User: An isoleucine in a surface loop, flanked by an alanine and two lysines, marks this site on a G3E family GTPase from Paenibacillus. I have a nanobody design directed at it.

Target: MEGHHHHHEDDVRSIVLQETRPLDLEKVNRIINEWLVEHSYDLYRYKGILNVKAIKNRVVFQGVHMISGIDADREWNEGEDRTSRIVLIGRNFDEEWFRSRFSECAIKEANS

Starting nanobody: EVQLVESGGGLVQAGGSLRLSCVASGITLSNRILAWYRQPPGNERDWVATIAGSSTDYADSVKGRFTVSRDNAKNTLYLQMNSLEPEDTATYYCWDFYSNIWGQGTLVTVSS

Predicted starting complex, target first:
Amino acid sequence: MEGHHHHHEDDVRSIVLQETRPLDLEKVNRIINEWLVEHSYDLYRYKGILNVKAIKNRVVFQGVHMISGIDADREWNEGEDRTSRIVLIGRNFDEEWFRSRFSECAIKEANS
Amino acid sequence: EVQLVESGGGLVQAGGSLRLSCVASGITLSNRILAWYRQPPGNERDWVATIAGSSTDYADSVKGRFTVSRDNAKNTLYLQMNSLEPEDTATYYCWDFYSNIWGQGTLVTVSS
């Protein structure tokens, strides 16, 4: 019946952002810089593998506080699941906002 | 201070060739994810080519005609453009993904 204690705003937690559509090169750069500059106090660590349109490689993104690294890893294997995933670790951050902003980086395909 | 400076643009007849250069200062281009974009007169900027590590990728419209390469010793990114067409007329920009730094652009005009 009674749930466990809830930790207050001190809790460190993680979320996973996912996007199956390829990401737009410029939008990815803009969003990552927005997160690093404007939300650095909320984010302690971040790590991800991104499927960016125009890049055949897995784009590895990681950072600790204000420091970030973005590198081209190996190329995606044929048939490999190319879902982009970022793990964000921090506290007191708006999960829905981060998910929405990440989703906006996806390339929108036109229907015929 | 970080700068990217494009050069090599000019007027060329259809079917001709040009080689564009992008010289960097303040950053080292080796191992970076770099791209060429172009902006046709009165239109939005379009992605042309990307180099990441040893991997290259191209927009469908330029595939087989354009080649992107990097000379680490000269800290220079190149775009070799062959079999030029009037629709290749645009201002060409180089871009560093990590720093989000753009060059000033170099104009390419292809006459028929």
């Amino acid at each position: 019946m009674e749930g466990h204690h809830h930790h207050h705003e001190d809790d460190v937690r993680s979320i996973v952002l996912q996007e199956t559509r390829p990401l737009d090169l410029e939008k990815v750069n803009r969003i990552i810089n927005e997160w690093l500059v404007e939300h650095s106090y909320d984010l302690y660590r971040y790590k991800g593998i991104l499927n960016v349109k125009a890049i055949k490689n897995r784009v590895v993104f990681q950072g600790v506080h204000m420091i970030s690294g973005i590198d081209a890893d190996r190329e995606w294997n044929e048939g490999e699941d190319r879902t982009s995933r970022i793990v964000l670790i921090g506290r007191n951050f708006d999960e829905e906002w981060f998910r929405s902003r990440f989703s906006e980086c996806a390339i929108k395909e036109a229907n015929s | 201070e970080v700068q990217l400076v494009e050069s090599g643009g000019g007027l060329v007849q259809a079917g001709g060739s040009l080689r564009l250069s992008c010289v960097a200062s303040g950053i080292t281009l080796s191992n970076r994810i770099l791209a060429w974009y172009r902006q046709p007169p009165g239109n939005e900027r379009d992605w042309v080519a990307t180099i990441a590590g040893s991997s290259t990728d191209y927009a469908d419209s330029v595939k087989g005609r354009f080649t992107v390469s990097r000379d680490n010793a000269k800290n220079t990114l190149y775009l070799q453009m062959n079999s030029l067409e009037p629709e290749d007329t645009a201002t060409y920009y180089c871009w560093d993904f990590y720093s989000n730094i753009w060059g000033q652009g170099t104009l390419v005009t292809v006459s028929s």

Advisor: That is the target's Ile55, in a site that also spans a helix carrying Leu25 and Asn29 and strands carrying Val59, Ile70 and Ala72. Numbering is sequential along each chain, with no antibody scheme. Every structure and binding outcome here is predicted, not measured.

User: The nanobody's Ile33 packs on target Ile55, Val59 and Ala72, and its Trp95 on Leu25 and Asn29. Can I order methionine in place of Ile33 and isoleucine in place of Trp95 without losing predicted binding?

Advisor: No, predicted binding drops sharply, and the mutant has no reliable pose. Two hydrophobic contacts change shape at once, so either could be responsible. The start remains the running best.

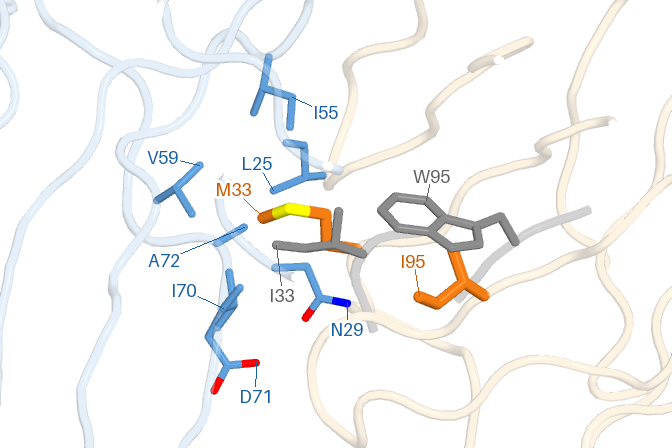
Methionine at 33 and isoleucine at 95 near target Ile55 and Leu25, with old side chains gray, new ones orange and target residues blue. Throughout, dashed lines are the polar contacts of just the one model drawn; the text follows the consensus of the predictions, so the two can differ.

User: Binder Asp57 rests on target Ala54 and Lys56, while Tyr98 lies along Ser68, Gly69 and Ile70, hydrogen-bonding to Ser68's backbone. Is tyrosine in place of Asp57, with tryptophan in place of Tyr98, a gain, a loss or neutral?

Advisor: A large predicted loss, with no dependable placement on the target. Both side chains grow, so crowding is plausible.

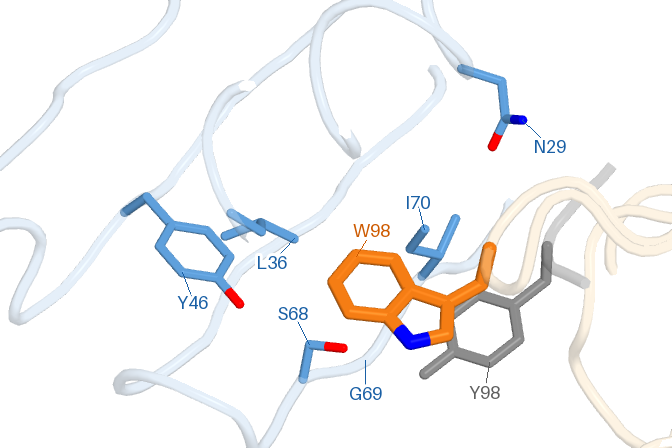
Tryptophan at 98 with target Ser68, Gly69 and Ile70.

User: Binder Ser55 hydrogen-bonds to target Asn57 and Glu75. Is the target expected to be held less tightly with leucine in place of Ser55 and glutamate in place of Asp57?

Advisor: Yes, less tightly in the prediction. Glutamate keeps aspartate's packing, but leucine only rests on target Asn57 and Ala72, and binder Thr56 loses its backbone hydrogen bond to Lys56. The missing polar links are the likely cost.

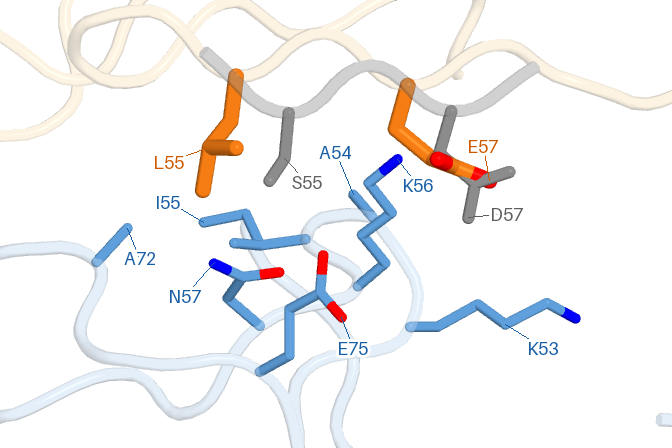
Leucine at 55 and glutamate at 57 with target Lys56, Asn57 and Glu75.

User: Binder Ala52 grazes target Ile55, Asn57 and Ala72. Phe97 packs on Leu25, Val28, Asn29 and Ile70, and its backbone bonds to Asn29. Is glutamate in place of Ala52, with leucine in place of Phe97, safe to order?

Advisor: No, binding is expected to fall, and the pose is uncertain. Leucine may underfill the ring's hydrophobic patch, or glutamate may bring charge into tight quarters.

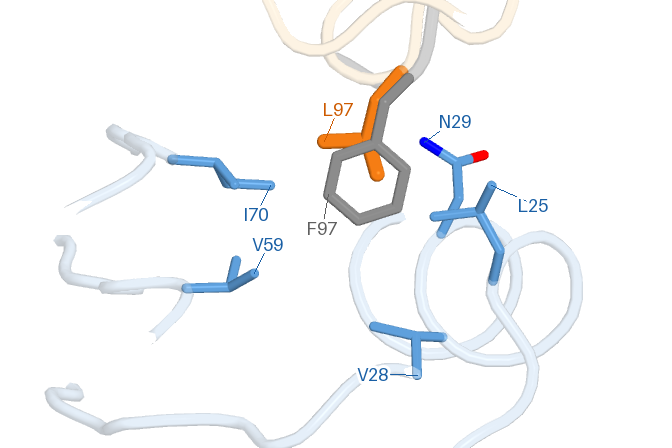
Leucine at 97, laid onto the earlier pose, with target Leu25, Val28 and Ile70.

User: How would you label valine in place of Thr56 and glycine in place of Asp57, the binder pair touching target Ala54 and Lys56?

Advisor: A predicted loss. Valine makes no lasting contact, glycine just brushes Ala54 and Ile55, and binder Ser55 loses its bond to Glu75. Glycine's flexibility may loosen this stretch of CDR2.

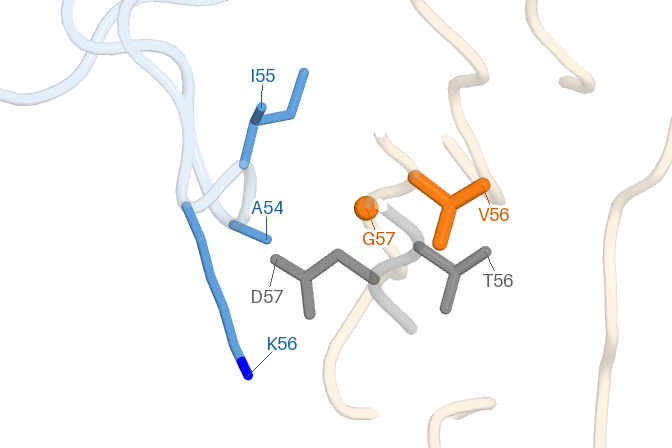
Valine at 56 and glycine at 57 with target Ala54, Ile55 and Lys56.

User: Binder Ala35 skims target Leu25, and Thr50 hydrogen-bonds to Ala54's backbone. Does predicted binding weaken with proline in place of each?

Advisor: Yes, it is modelled as weaker. Pro35 still skims Leu25, while Pro50 packs on Ala54 and Ile55 but has no hydrogen to donate. Thr56's bond to Lys56 goes too. The prolines may also strain the nanobody's strands.

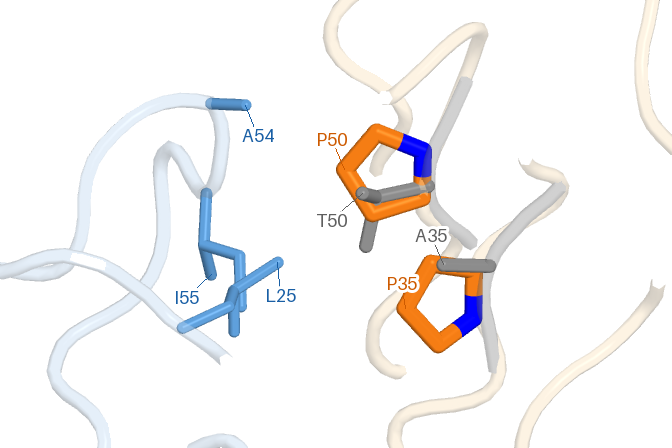
Prolines at 35 and 50 with target Leu25, Ala54 and Ile55.

User: Binder Gly53 has no regular contact, and Asp57 sits on target Ala54 and Lys56. Can I order arginine in place of Gly53 and asparagine in place of Asp57 without worry?

Advisor: Yes, predicted binding improves, making this the running best. Arginine forms a salt bridge with target Asp71, packs on Ala72 and bonds to its backbone. Asparagine keeps the old packing and adds hydrogen bonds to the backbone of target Lys53 and Ala54, probably because its amide can donate where aspartate cannot. Either mutation could supply the gain.

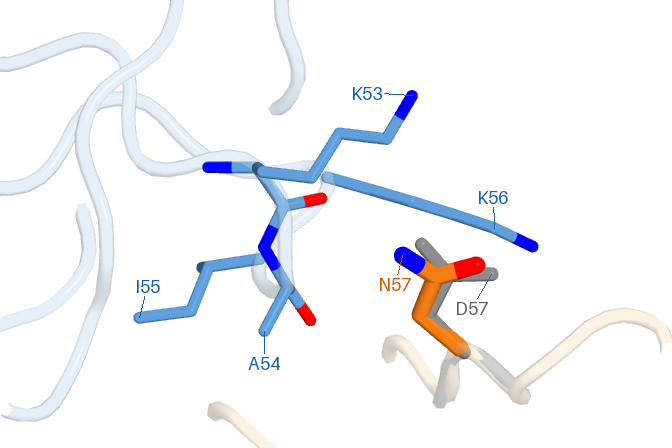
Asparagine at 57 with target Lys53, Ala54 and Lys56.

User: Binder Ser30 makes no stable contact, and Phe97 covers target Leu25, Val28, Asn29 and Ile70. Gain, loss or neutral for arginine in place of Ser30 and tryptophan in place of Phe97?

Advisor: A predicted gain, and both carry forward. Tryptophan keeps those contacts, reaches Ile55 and Val59, and hydrogen-bonds to Leu25's backbone. Binder Tyr37 gains a bond to Glu26, though Trp102 leaves that residue. Arg30 stays off the target, so the larger ring with its NH donor is the likelier cause, although it is not tested alone.

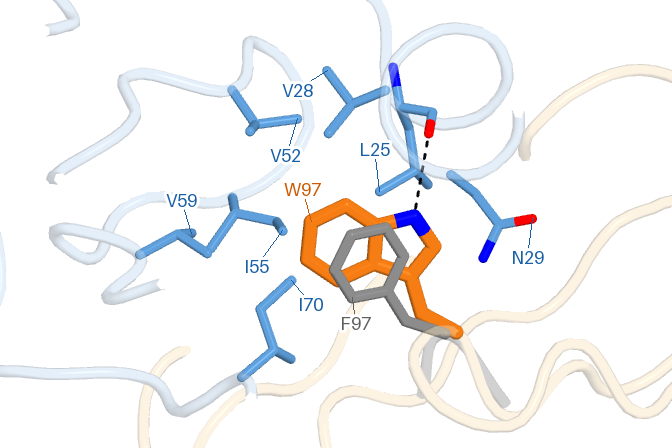
Tryptophan at 97 with target Leu25, Val28, Ile55, Val59 and Ile70.

User: Binder Arg53 engages target Asp71 and Ala72, and binder Asn57 holds Ala54 and Lys56. Is the modelled grip looser with leucine in place of Arg53 and phenylalanine in place of Asn57?

Advisor: Yes, the computed grip is far looser. The pose shifts, leucine finds no steady partner, and phenylalanine lands on Ile55, Ile70, Asp71 and Ala72. That packing apparently cannot replace the polar contacts that help position CDR2.

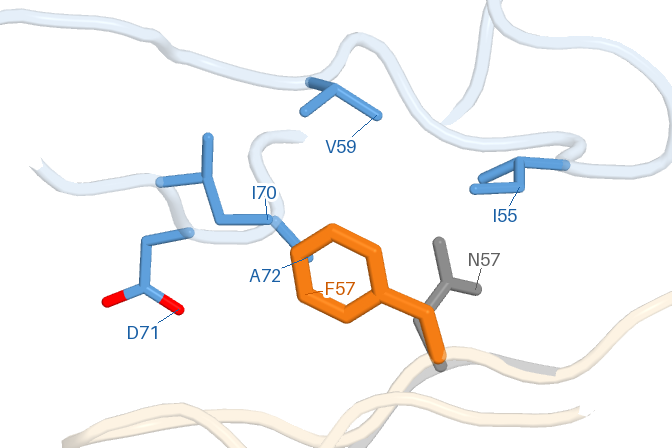
Phenylalanine at 57 with target Ile55, Ile70 and Ala72, the old binder laid onto the new pose.

User: Binder Ser55 bonds to target Asn57 and Glu75, and Asn100 packs on Asn29. Could I safely order arginine in place of Ser55 and tyrosine in place of Asn100?

Advisor: No, expect a steep drop, with no trustworthy pose. Arginine might seem a partner for Glu75, but both replacements may be too bulky.

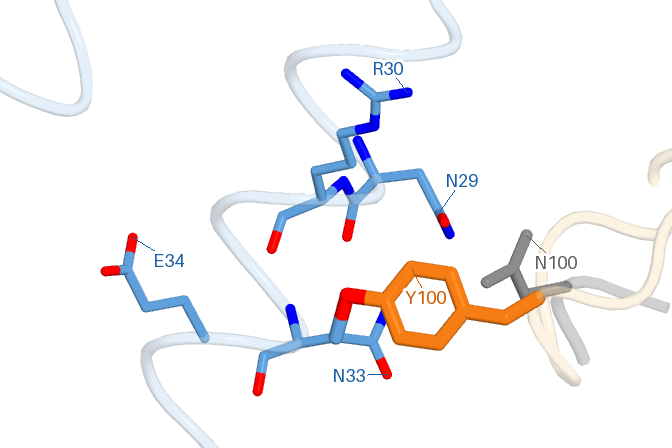
Tyrosine at 100 with target Asn29, Arg30 and Asn33.

User: What label fits proline in place of Arg53, giving up target Asp71 and Ala72, with alanine in place of Ser55, the partner of Asn57 and Glu75?

Advisor: A large predicted loss, and the docking is unresolved. Neither new side chain can hydrogen-bond, and proline may also distort CDR2.

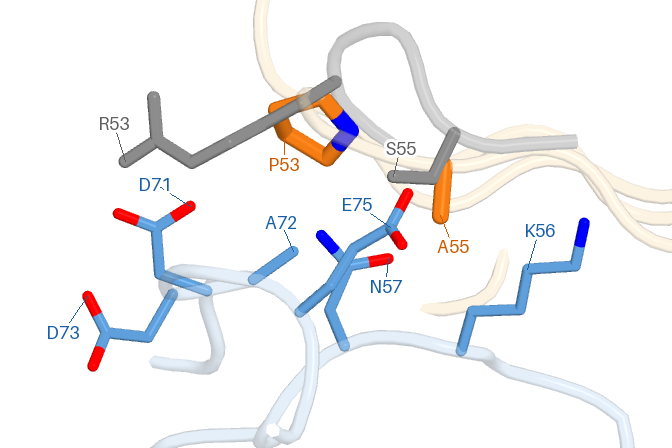
Proline at 53 and alanine at 55, laid onto the earlier pose, with target Asn57, Asp71 and Glu75.

User: Binder Ile33 now touches target Ile55 and Ala72. Is binding expected to slacken with phenylalanine in place of Ile33 and tyrosine in place of Ser55, beside Glu75?

Advisor: Yes, greatly, according to the prediction, which settles on no clear pose. There may be too little room for a ring at either position.

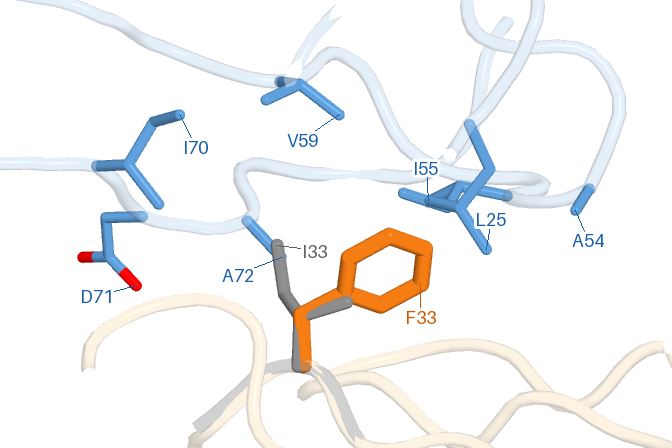
Phenylalanine at 33, laid onto the earlier pose, with target Ile55, Val59 and Ala72.

User: Can I order leucine in place of Ile33, against target Ile55 and Ala72, and phenylalanine in place of Asn100, against Asn29, and expect to keep binding?

Advisor: No, predicted binding falls a long way and the placement is unreliable. Leucine matches isoleucine's size but branches differently, which could matter, though the ring at 100 could equally be responsible.

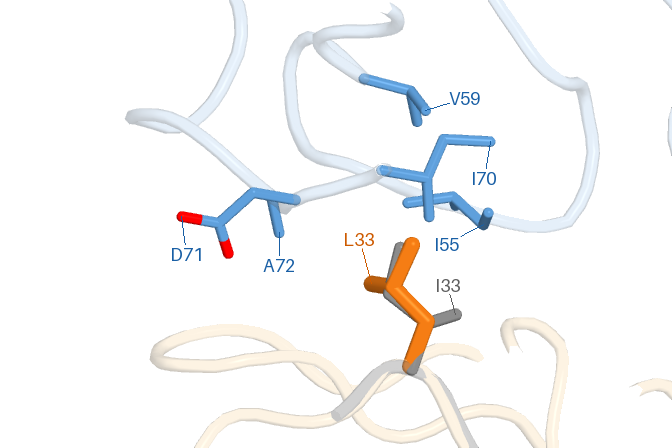
Leucine at 33, laid onto the earlier pose, with target Ile55, Val59 and Ala72.

User: Binder Arg32 has no consistent contact, while Tyr98 lies along target Ser68 to Ile70 with a backbone bond to Ser68. How do you label histidine in place of Arg32 and threonine in place of Tyr98?

Advisor: A predicted gain, and the new running best. His32 stays off the target and Thr98 only grazes Ile70. Binder Arg53 also loses its salt bridge, and Trp97 its contact with Ile55. The contacts do not explain this improvement.

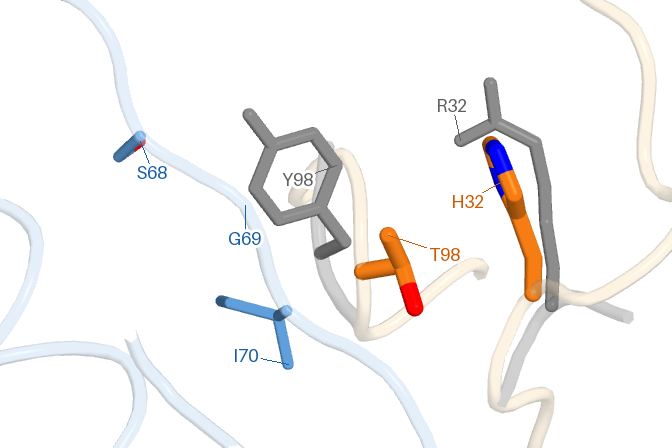
Histidine at 32 and threonine at 98, with target Ser68, Gly69 and Ile70.

User: Binder Ile33 meets target Ile55, Val59 and Ala72, and Thr56's backbone bonds to Lys56. Is computed binding less tight with threonine in place of Ile33 and valine in place of Thr56?

Advisor: Yes, much less tight as modelled, without a convincing pose. Threonine would put a hydroxyl against a hydrophobic patch, but Val56 also appears in an earlier weakened mutant and may contribute.

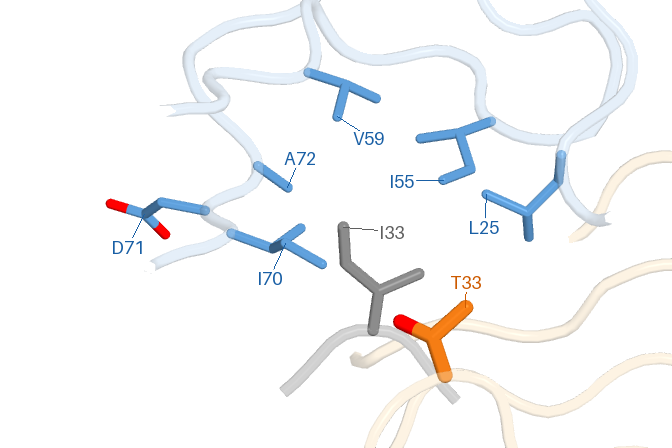
Threonine at 33 with target Ile55, Val59 and Ala72.

User: Binder Arg53 now just packs on target Ala72, and Ser55 still bonds to Asn57 and Glu75. Can I order lysine in place of Arg53 and proline in place of Ser55 without a penalty?

Advisor: No, binding likely drops in the model. Lysine bridges to Asp71 and bonds to Ala72's backbone, while proline merely packs on target Lys56, Asn57 and Glu75. Losing serine's hydrogen bonds seems to outweigh the recovered salt bridge.

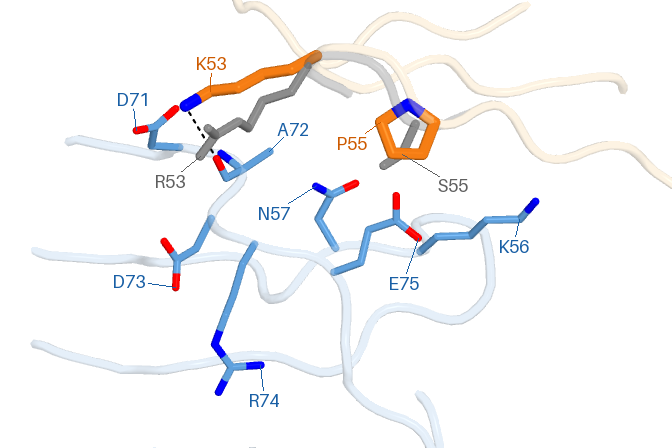
Lysine at 53 and proline at 55 with target Asn57, Asp71, Ala72 and Glu75.

User: Gain, loss or neutral for glutamate in place of Ser55, next to target Asn57 and Glu75, and threonine in place of Asn100, next to Asn29?

Advisor: A large predicted loss. Glutamate still bonds to target Asn57 but sits close to Glu75, where like charges probably repel. Threonine drops away from Asn29, and binder Thr50 loses its bond to Ala54.

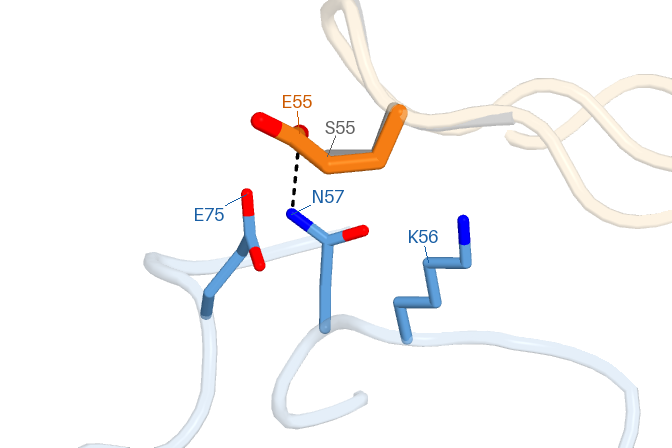
Glutamate at 55 with target Lys56, Asn57 and Glu75.

User: Is the target predicted to be bound less tightly with valine in place of Ile33, which touches Ile55, Val59 and Ala72, and arginine in place of Asn100, which touches Asn29?

Advisor: Yes, far less tightly by prediction. The shorter valine reaches only Ile55. Arginine hydrogen-bonds to target Asn33 and Ser68, and binder Trp97 gains contacts with Asn29 and Ile55 but loses its bond to Leu25. The new links apparently fail to offset the lost ones.

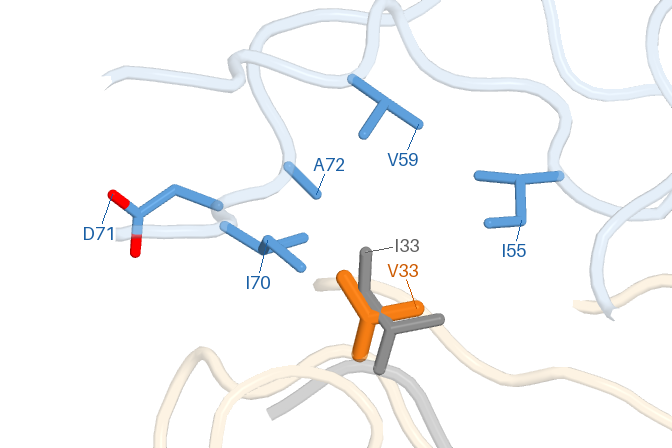
Valine at 33 with target Ile55, Val59 and Ala72.

User: Which design comes out best, and what does this target want?

Advisor: The best carries Arg30, His32, Arg53, Asn57, Trp97 and Thr98. Its predicted binding is far better than the start's, with a confidently modelled interface.

Final nanobody: EVQLVESGGGLVQAGGSLRLSCVASGITLRNHILAWYRQPPGNERDWVATIARSSTNYADSVKGRFTVSRDNAKNTLYLQMNSLEPEDTATYYCWDWTSNIWGQGTLVTVSS

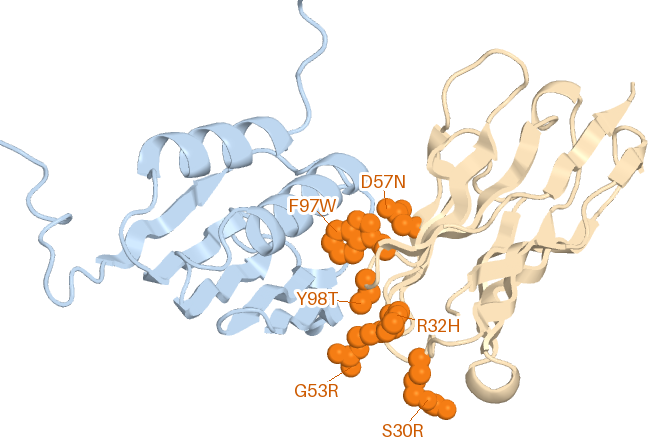
The final complex, target pale blue and binder pale orange, with side chains that differ from the start as orange spheres.

Because the mutations come in pairs, single-position preferences are inferences. The predictions favor a hydrophobic center: binder Trp97 across target Leu25, Val28, Val59 and Ile70, Trp95 and Tyr37 on the helix around Leu25 and Glu26, and Ile33 on Ile55, Val59 and Ala72.

Around it they favor compact polar residues. Binder Thr50 and Asn57 bond to target Ala54's backbone, Thr56 to Lys56, and Ser55 to target Asn57 and Glu75, while Asn100 rests on Asn29. Arginine suits binder position 53 beside Ala72, though its salt bridge appears dispensable, as does the ring at 98.

They disfavor prolines in CDR2, aromatic rings or glycine at binder position 57, and negative charge beside target Glu75. Every mutant that replaces binder Ile33, Ser55 or Asn100 is predicted to bind worse, so the predictions favor keeping all three.